Reworking a nanobody against a pufferfish pyrin domain

The surface covered by the starting nanobody ran from the target's N-terminal tail, across its first helix and a later one, to a neighbouring loop. The target was a pyrin domain-containing protein from Takifugu rubripes. Every structure here was predicted, and each effect on binding was judged from the modelled interface, not measured.

Target sequence: ASPTPPDILLNVLEHLTEDEFDKFKFYLKDPAGMGGFNPINEGQIDKKKRTVIVDLMVKAYKDQGAVEVTQKILEKIPRNDILQNLSAVSSDPEGQFLF

Starting nanobody: QVQLQESGGGLVQAGGSLRLSCAASGRTGSLKAMGWFRQAPGKEREFVAAVILGLGLTYNADSVKGRFTISRDNAKNTVSLQMNSLKPEDTAVYYCAASEEWDFEESAIAYWGQGTQVTVSS

This is the structural model for those sequences.
């Protein structure tokens, strides 16, 4: 099936190590400087699985906002390699290896 | 306004390879995803592959996983689909598609190319 916003978000979170996912949740509780997005309550986030966090983000920010928040947090962790587009026209899909 | 132009279609023997290209022109800065759908005669148009432009993520339909590779040329607004190990079942019109949303479901597609025929003979 073609990718939808929840699929995209879950894919991103599944590429994070447990330590990076903890950082993701940390920034999600306090996304200061993230273009006016309100933080998600700490009680809703703590100890939650990646799938639950995707659901929370979509509910709080809607589909497009959730992706935007995710991009901002990836800069802070950092995981800028996930933010980069595939650049090479080759048999090796660089984007997949940069995760 | 964005225009999409496919190239690279044609006739190929089963087991062969083809590379499709899609050039995007116009106001392409609004695009968030690009990729490919295909439609075989008498069937619904189906998703093939996509790249999420701001996140570097790629997706393939299960039917082409391991055989097709989508890629993007950063220097040009071009997305390519390398199709290896082609089967007669891959015969279809292949459409380049682009979305202005972080969503590549068919209903989210804002721009379609005219399509390029790929025919795989046994």
């Amino acid at each position: 099936a073609s990718p939808t916003p929840p699929d995209i978000l879950l894919n991103v979170l599944e590429h994070l190590t447990e330590d990076e996912f903890d950082k993701f949740k940390f920034y999600l509780k306090d996304p200061a400087g993230m273009g006016g997005f309100n933080p998600i309550n700490e009680g809703q986030i703590d100890k939650k699985k990646r799938t639950v966090i995707v659901d929370l983000m979509v509910k709080a920010y809607k589909d497009q906002g959730a992706v935007e928040v995710t991009q901002k947090i990836l800069e802070k962790i950092p995981r800028n390699d996930i933010l980069q587009n595939l650049s090479a026209v080759s048999s090796d899909p660089e984007g997949q290896f940069l995760f | 306004q964005v225009q999409l132009q496919e190239s690279g279609g044609g006739l190929v023997q089963a087991g062969g390879s083809l590379r499709l290209s899609c050039a995007a022109s116009g106001r392409t800065g609004s695009l968030k995803a690009m990729g490919w759908f295909r439609q075989a005669p008498g069937k619904e148009r189906e998703f093939v592959a996509a790249v999420i432009l701001g996140l570097g993520l790629t997706y393939n339909a299960d039917s082409v996983k391991g055989r097709f590779t989508i890629s993007r040329d950063n220097a040009k607004n071009t997305v390519s689909l390398q199709m290896n190990s082609l089967k007669p079942e891959d015969t279809a019109v292949y459409y380049c598609a682009a979305s202005e949303e972080w969503d590549f479901e068919e209903s989210a597609i804002a721009y379609w190319g005219q399509g390029t025929q790929v025919t795989v003979s046994s």

Residues are numbered sequentially along each chain, not by an antibody scheme. At the start, the binder's framework residue F47 lay on target A1, S2 and P3. Its CDR2 reached target P3, I8, N11 and N85, while its CDR3 met the tail and Q64, V67 and Q71. Each round added mutations to the reference, the best design up to that point.

Round 1 introduced Y59L+W102I, which was predicted to impair binding. Binder Y59 in CDR2 had rested on target P3 and I8 and hydrogen-bonded to N11, while W102 in CDR3 had covered Q64, V67 and Q71. The variant could not be placed reliably, and the loss of either aromatic side chain may have been responsible.

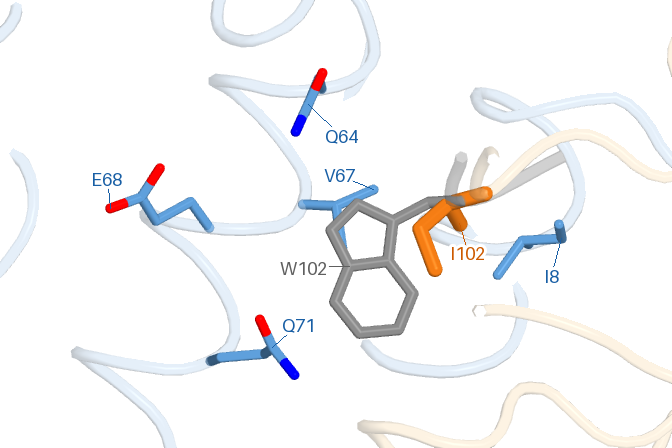
W102I near target Q64, V67 and Q71, with the old side chain gray, the new one orange and target residues blue. These views use one predicted model apiece and draw its polar contacts as dashes; some don't hold up in repeat predictions, and the text doesn't count them.

In round 2, D103V was expected to reduce affinity sharply. Binder D103 in CDR3 had packed against target P5, and with valine no dependable pose emerged. That contact alone did not explain so large an effect.

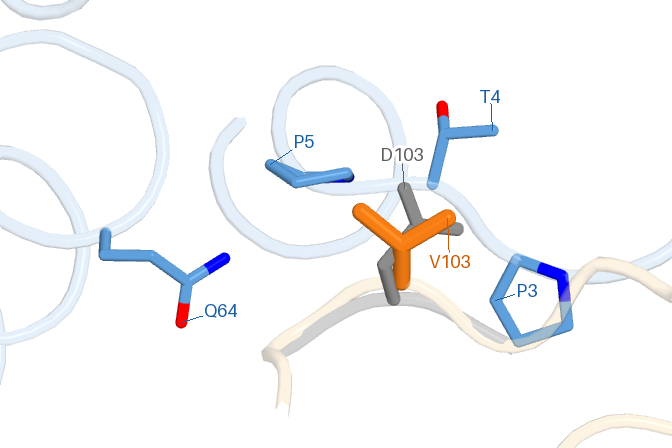
D103V, laid onto the earlier pose, near target P3, T4, P5 and Q64.

Round 3 tested G56R, a better predicted binder. The CDR2 glycine had only grazed target I82, Q84 and N85. In a shifted pose, arginine packed on I82 and Q84, hydrogen-bonded to Q84 and formed a backbone-to-backbone bond with I82. A long side chain with a polar tip seemed to suit this mixed surface, and G56R entered the reference.

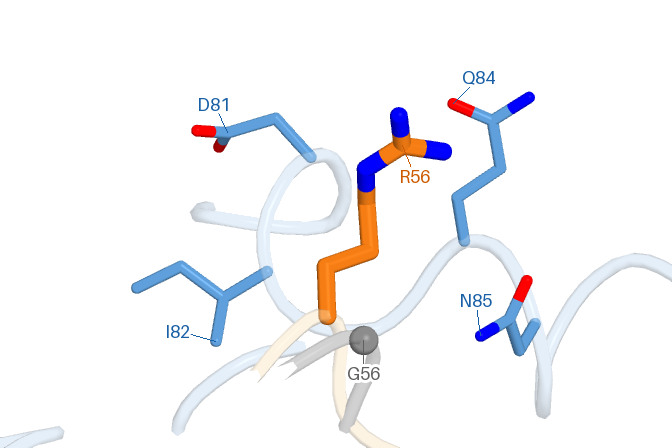
G56R near target I82, Q84 and N85, with the old binder laid onto the new pose.

G54A, in round 4, was expected to hurt considerably. Binder G54 in CDR2 had lain loosely by target Q71, I82, L83 and L86, and alanine merely brushed D81, I82 and Q84. The pose moved, bringing new contacts with target N85, L86 and I8, but binder R56 lost its hold on I82 and E101 left Q64. Even a methyl group may have disturbed the loop's fit.

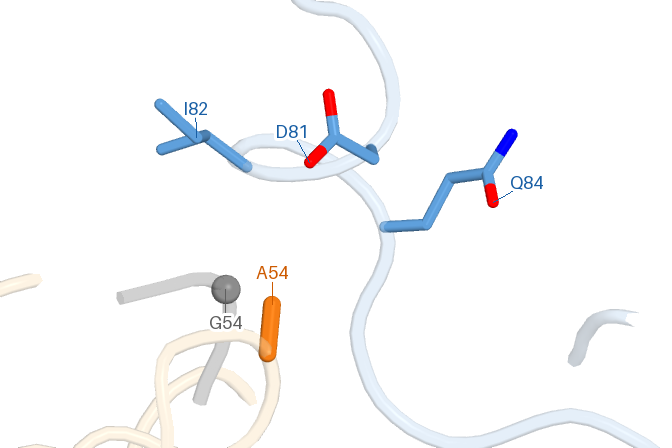
G54A near target D81, I82 and Q84, with the old binder laid onto the new pose.

Round 5 tried G54M, predicted to impair binding severely. Methionine in place of the lightly contacting glycine left no credible complex. Together with alanine, it suggested that this position lacked room for a side chain or needed glycine's backbone freedom.

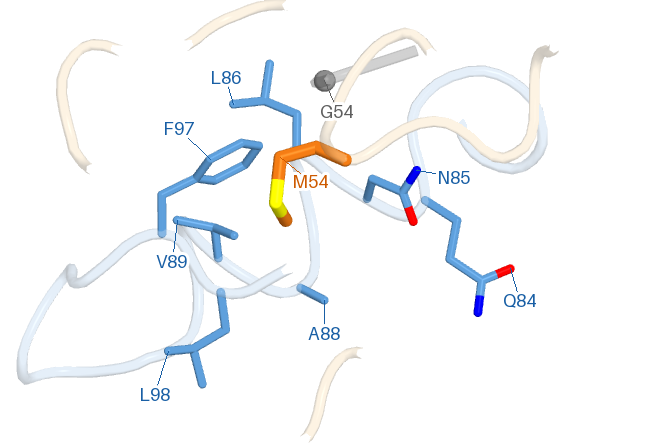
G54M, laid onto the earlier pose, near target Q84, N85 and L86.

With D103Y+E105N, round 6 produced a poorer predicted binder. Binder Y103 kept the contact with target P5, added T4 and D63, and hydrogen-bonded to D63. Its CDR3 neighbour N105, however, gave up the glutamate's packing on T4 and scarcely reached S2, and E101 lost Q64 as the pose shifted. The losses apparently outweighed the new bond, though neither mutation could be blamed individually.

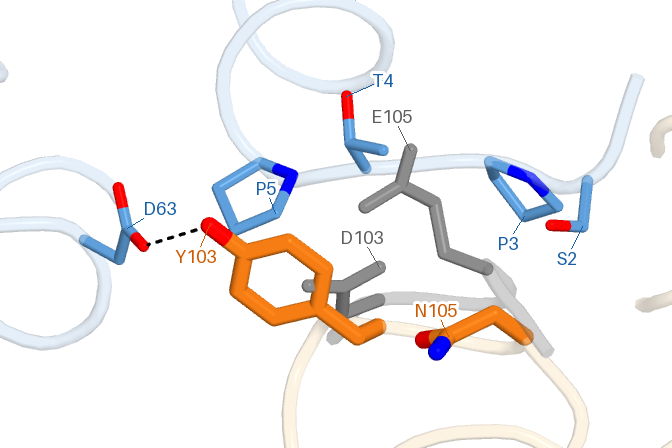
D103Y+E105N near target S2, T4, P5 and D63.

Round 7 combined R56L+F104Y and was expected to reduce affinity greatly. Leucine could not replace the side-chain hydrogen bonding of binder R56 at the target's I82 and Q84 patch. Tyrosine added a hydroxyl to F104 in CDR3, which had packed on target P3 and bonded through its backbone to S2 and P3. The resulting pose was too uncertain to show which mattered.

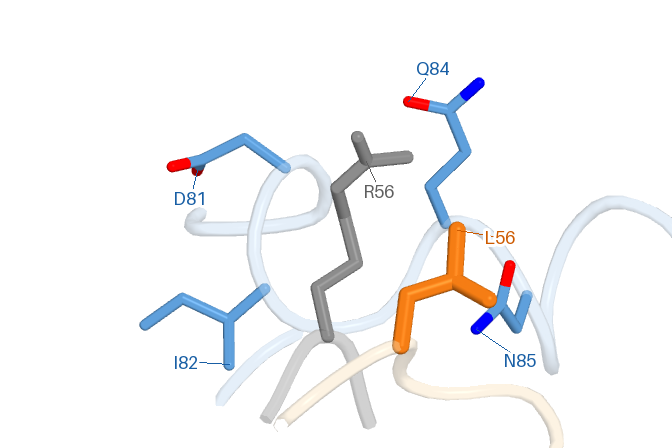
R56L, laid onto the earlier pose, near target D81, I82 and Q84.

In round 8, W102L gave a much poorer predicted binder. The tryptophan had spread over target Q64, V67, E68 and Q71, with a backbone hydrogen bond to Q64, whereas the leucine variant found no trustworthy position. This helical face probably preferred a flat ring to a branched aliphatic group.

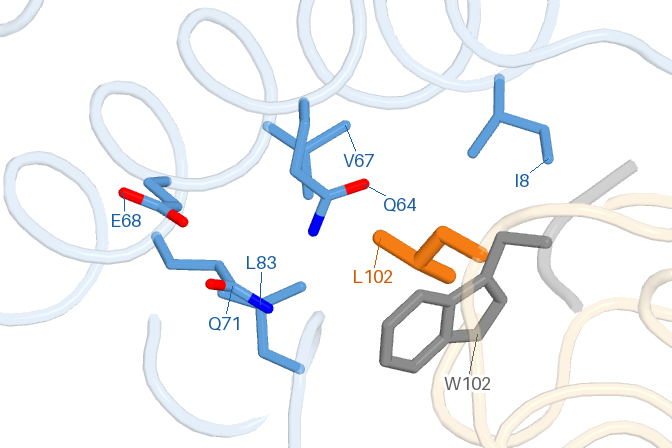
W102L near target Q64, V67, E68 and Q71.

Round 9 made L55F, which was predicted to improve binding. The CDR2 leucine had sat only loosely among target I8, V12, V67, Q71, L74, I82 and L83. Phenylalanine packed against all of these except I82, apparently filling a largely hydrophobic pocket between the helices. It joined R56 in the reference.

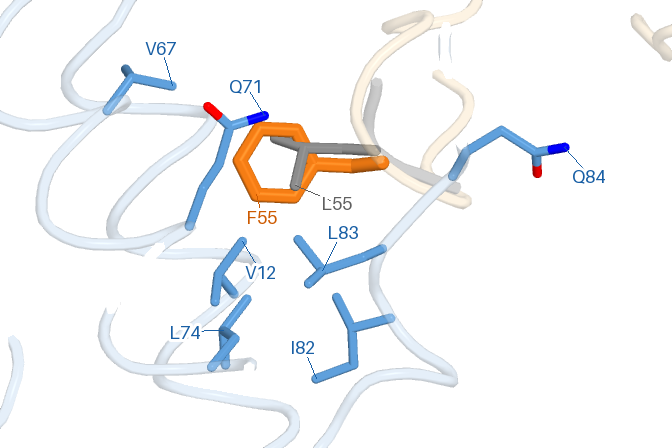
L55F near target V12, V67, Q71, L74 and L83.

R56G+W102L, in round 10, was expected to hurt badly. By then binder R56 also hydrogen-bonded to the backbone of target D81 and L83, and W102 reached L86 as well as Q64, V67 and Q71. Without them no convincing complex formed, consistent with the earlier result for W102L alone.

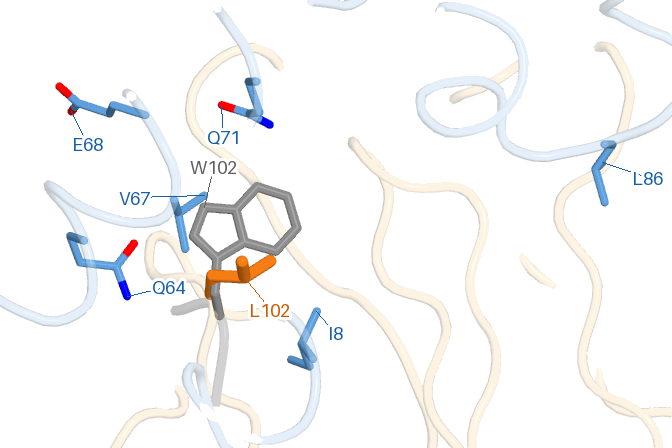
W102L near target Q64, V67, Q71 and L86.

Round 11 paired F55E+F104M, and the mutations were predicted to impair binding heavily. Glutamate put a charge where binder F55 had met the target's hydrophobic pocket, and methionine removed the ring lying on target P3. The model gave no reliable arrangement. Burying a charge was a plausible cause, but it was not tested separately.

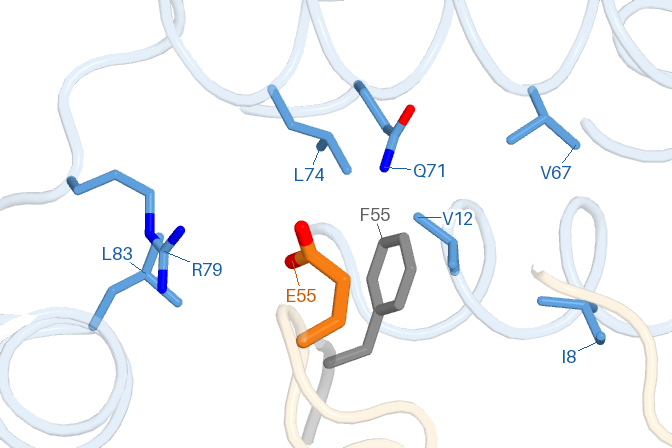
F55E near target I8, V12, V67, L74 and L83.

For round 12, Y59R was expected to reduce affinity substantially. Binder Y59 had combined packing on target P3 with a hydrogen bond to N11, and the arginine variant could not be docked with confidence. Arginine can donate hydrogen bonds, but probably could not reproduce the rigid ring's fit against proline.

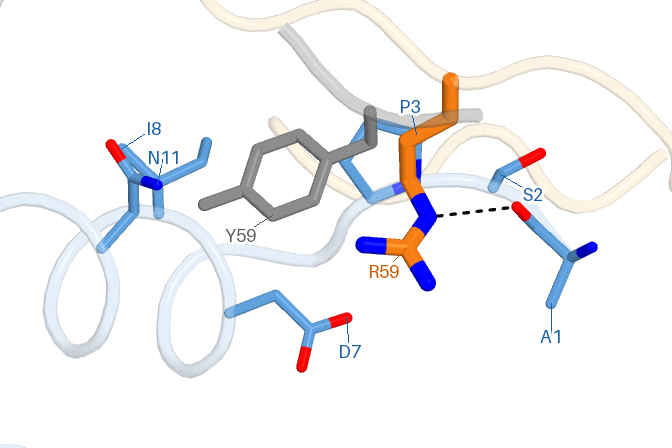
Y59R near target P3, I8 and N11.

Round 13 applied R56G alone and yielded a poorer predicted binder. Glycine only skimmed target Q84, F97 and L98, losing the arginine's bonds along D81 to Q84 and its packing, while binder W102 slipped off L86. Arginine thus appeared to contribute even with F55 in place.

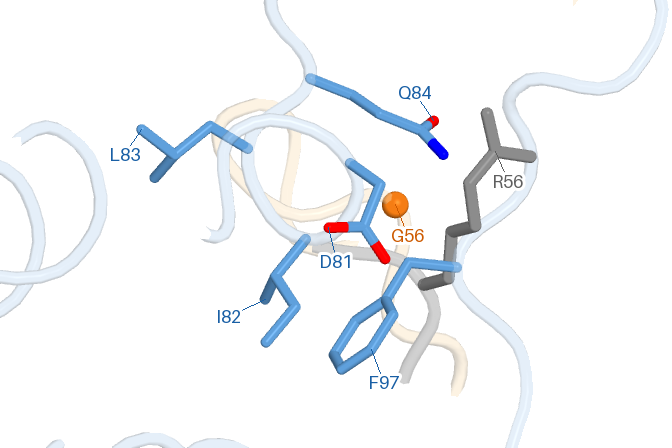
R56G near target D81, I82, L83 and Q84.

In round 14, R56H+D103H was expected to hurt. Binder H56 retained the bonds to target I82 and Q84, but not those to the D81 and L83 backbone. H103 stayed on target P5 and bonded to D63. The shifted pose added contacts at P3 and I8, yet binder E101 left Q64, E105 left T4, and W102 exchanged its backbone bond to Q64 for a side-chain one. Histidine's shorter reach at position 56 may have been part of the cost.

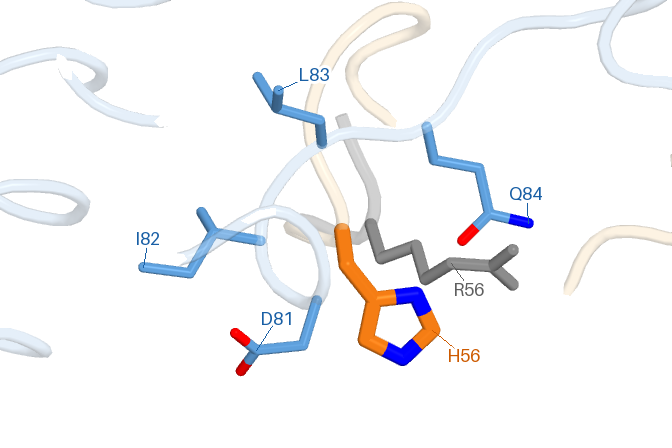
R56H near target D81, I82, L83 and Q84.

F55Y, in round 15, was predicted to impair binding markedly. It added only a hydroxyl to the binder ring that packed among target V12, V67, L74 and L83, yet no dependable pose remained. The pocket probably had no space or hydrogen-bond partner for that group.

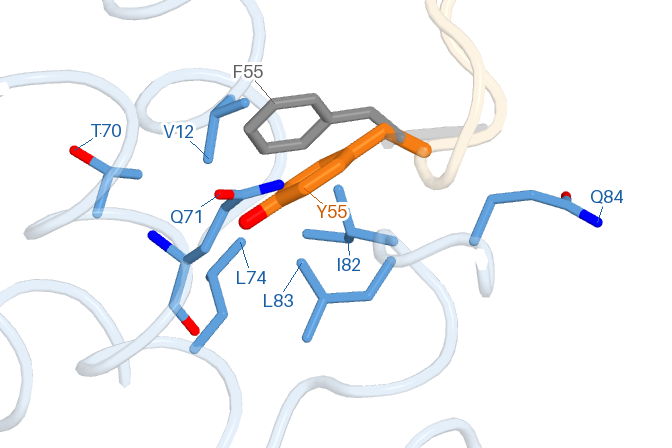
F55Y, laid onto the earlier pose, near target V12, Q71, L74 and L83.

Round 16 brought E101L+W102F, which was expected to enhance affinity. Binder L101 in CDR3 packed on target Q64, as the glutamate had. F102 kept the backbone bond to Q64 and the packing on Q64 and V67, but no longer reached Q71 or L86. The contacts did not explain the gain, although shedding a charge while keeping a ring may have contributed. Both mutations were carried forward, with the credit undivided.

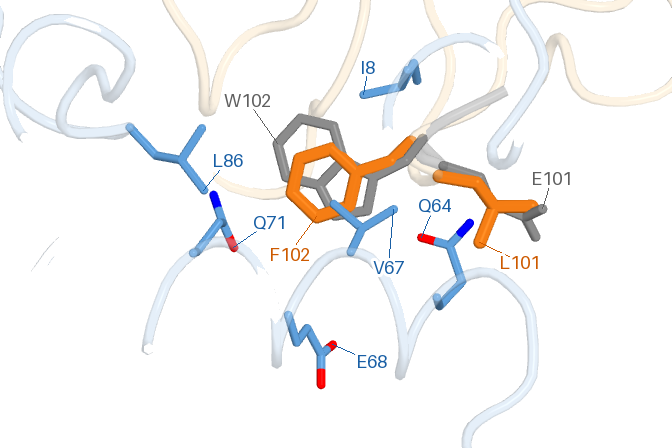
E101L+W102F near target Q64, V67, Q71 and L86.

The best design overall carried L55F+G56R+E101L+W102F and was a far better predicted binder than the start, with a confidently modelled interface. In that model, binder V51, R56, T58 and framework R72 also packed on target F97, and R56 and T58 formed backbone bonds with L98.

Final nanobody: QVQLQESGGGLVQAGGSLRLSCAASGRTGSLKAMGWFRQAPGKEREFVAAVILGFRLTYNADSVKGRFTISRDNAKNTVSLQMNSLKPEDTAVYYCAASELFDFEESAIAYWGQGTQVTVSS

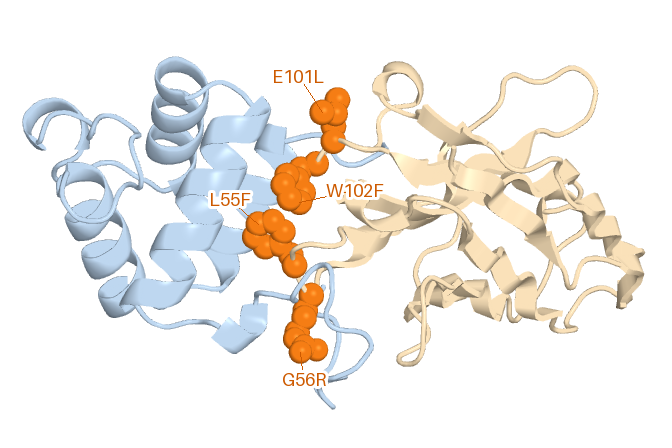
The whole final complex, with the target pale blue, the binder pale orange and side chains that differ from the start as orange spheres.

The predictions favored a CDR2 with phenylalanine at binder position 55, filling the pocket formed by target I8, V12, V67, Q71, L74 and L83. They also favored glycine at 54, a long hydrogen-bonding arginine at 56 along the target's I82 to Q84 stretch, and tyrosine at 59 bridging P3 and N11. In CDR3 they preferred an aromatic residue at 102 against target Q64 and V67, ideally phenylalanine paired with leucine at 101. Binder D103, F104 and E105 were best left along target P3 to P5, although 104 and 105 were only changed alongside other positions.

The same predictions argued against a side chain at binder position 54, a polar group on the ring at 55, arginine at 59, leucine at 102 and valine at 103. They also discouraged trading existing contacts for a hydrogen bond to target D63, since both designs that made that bond were poorer predicted binders.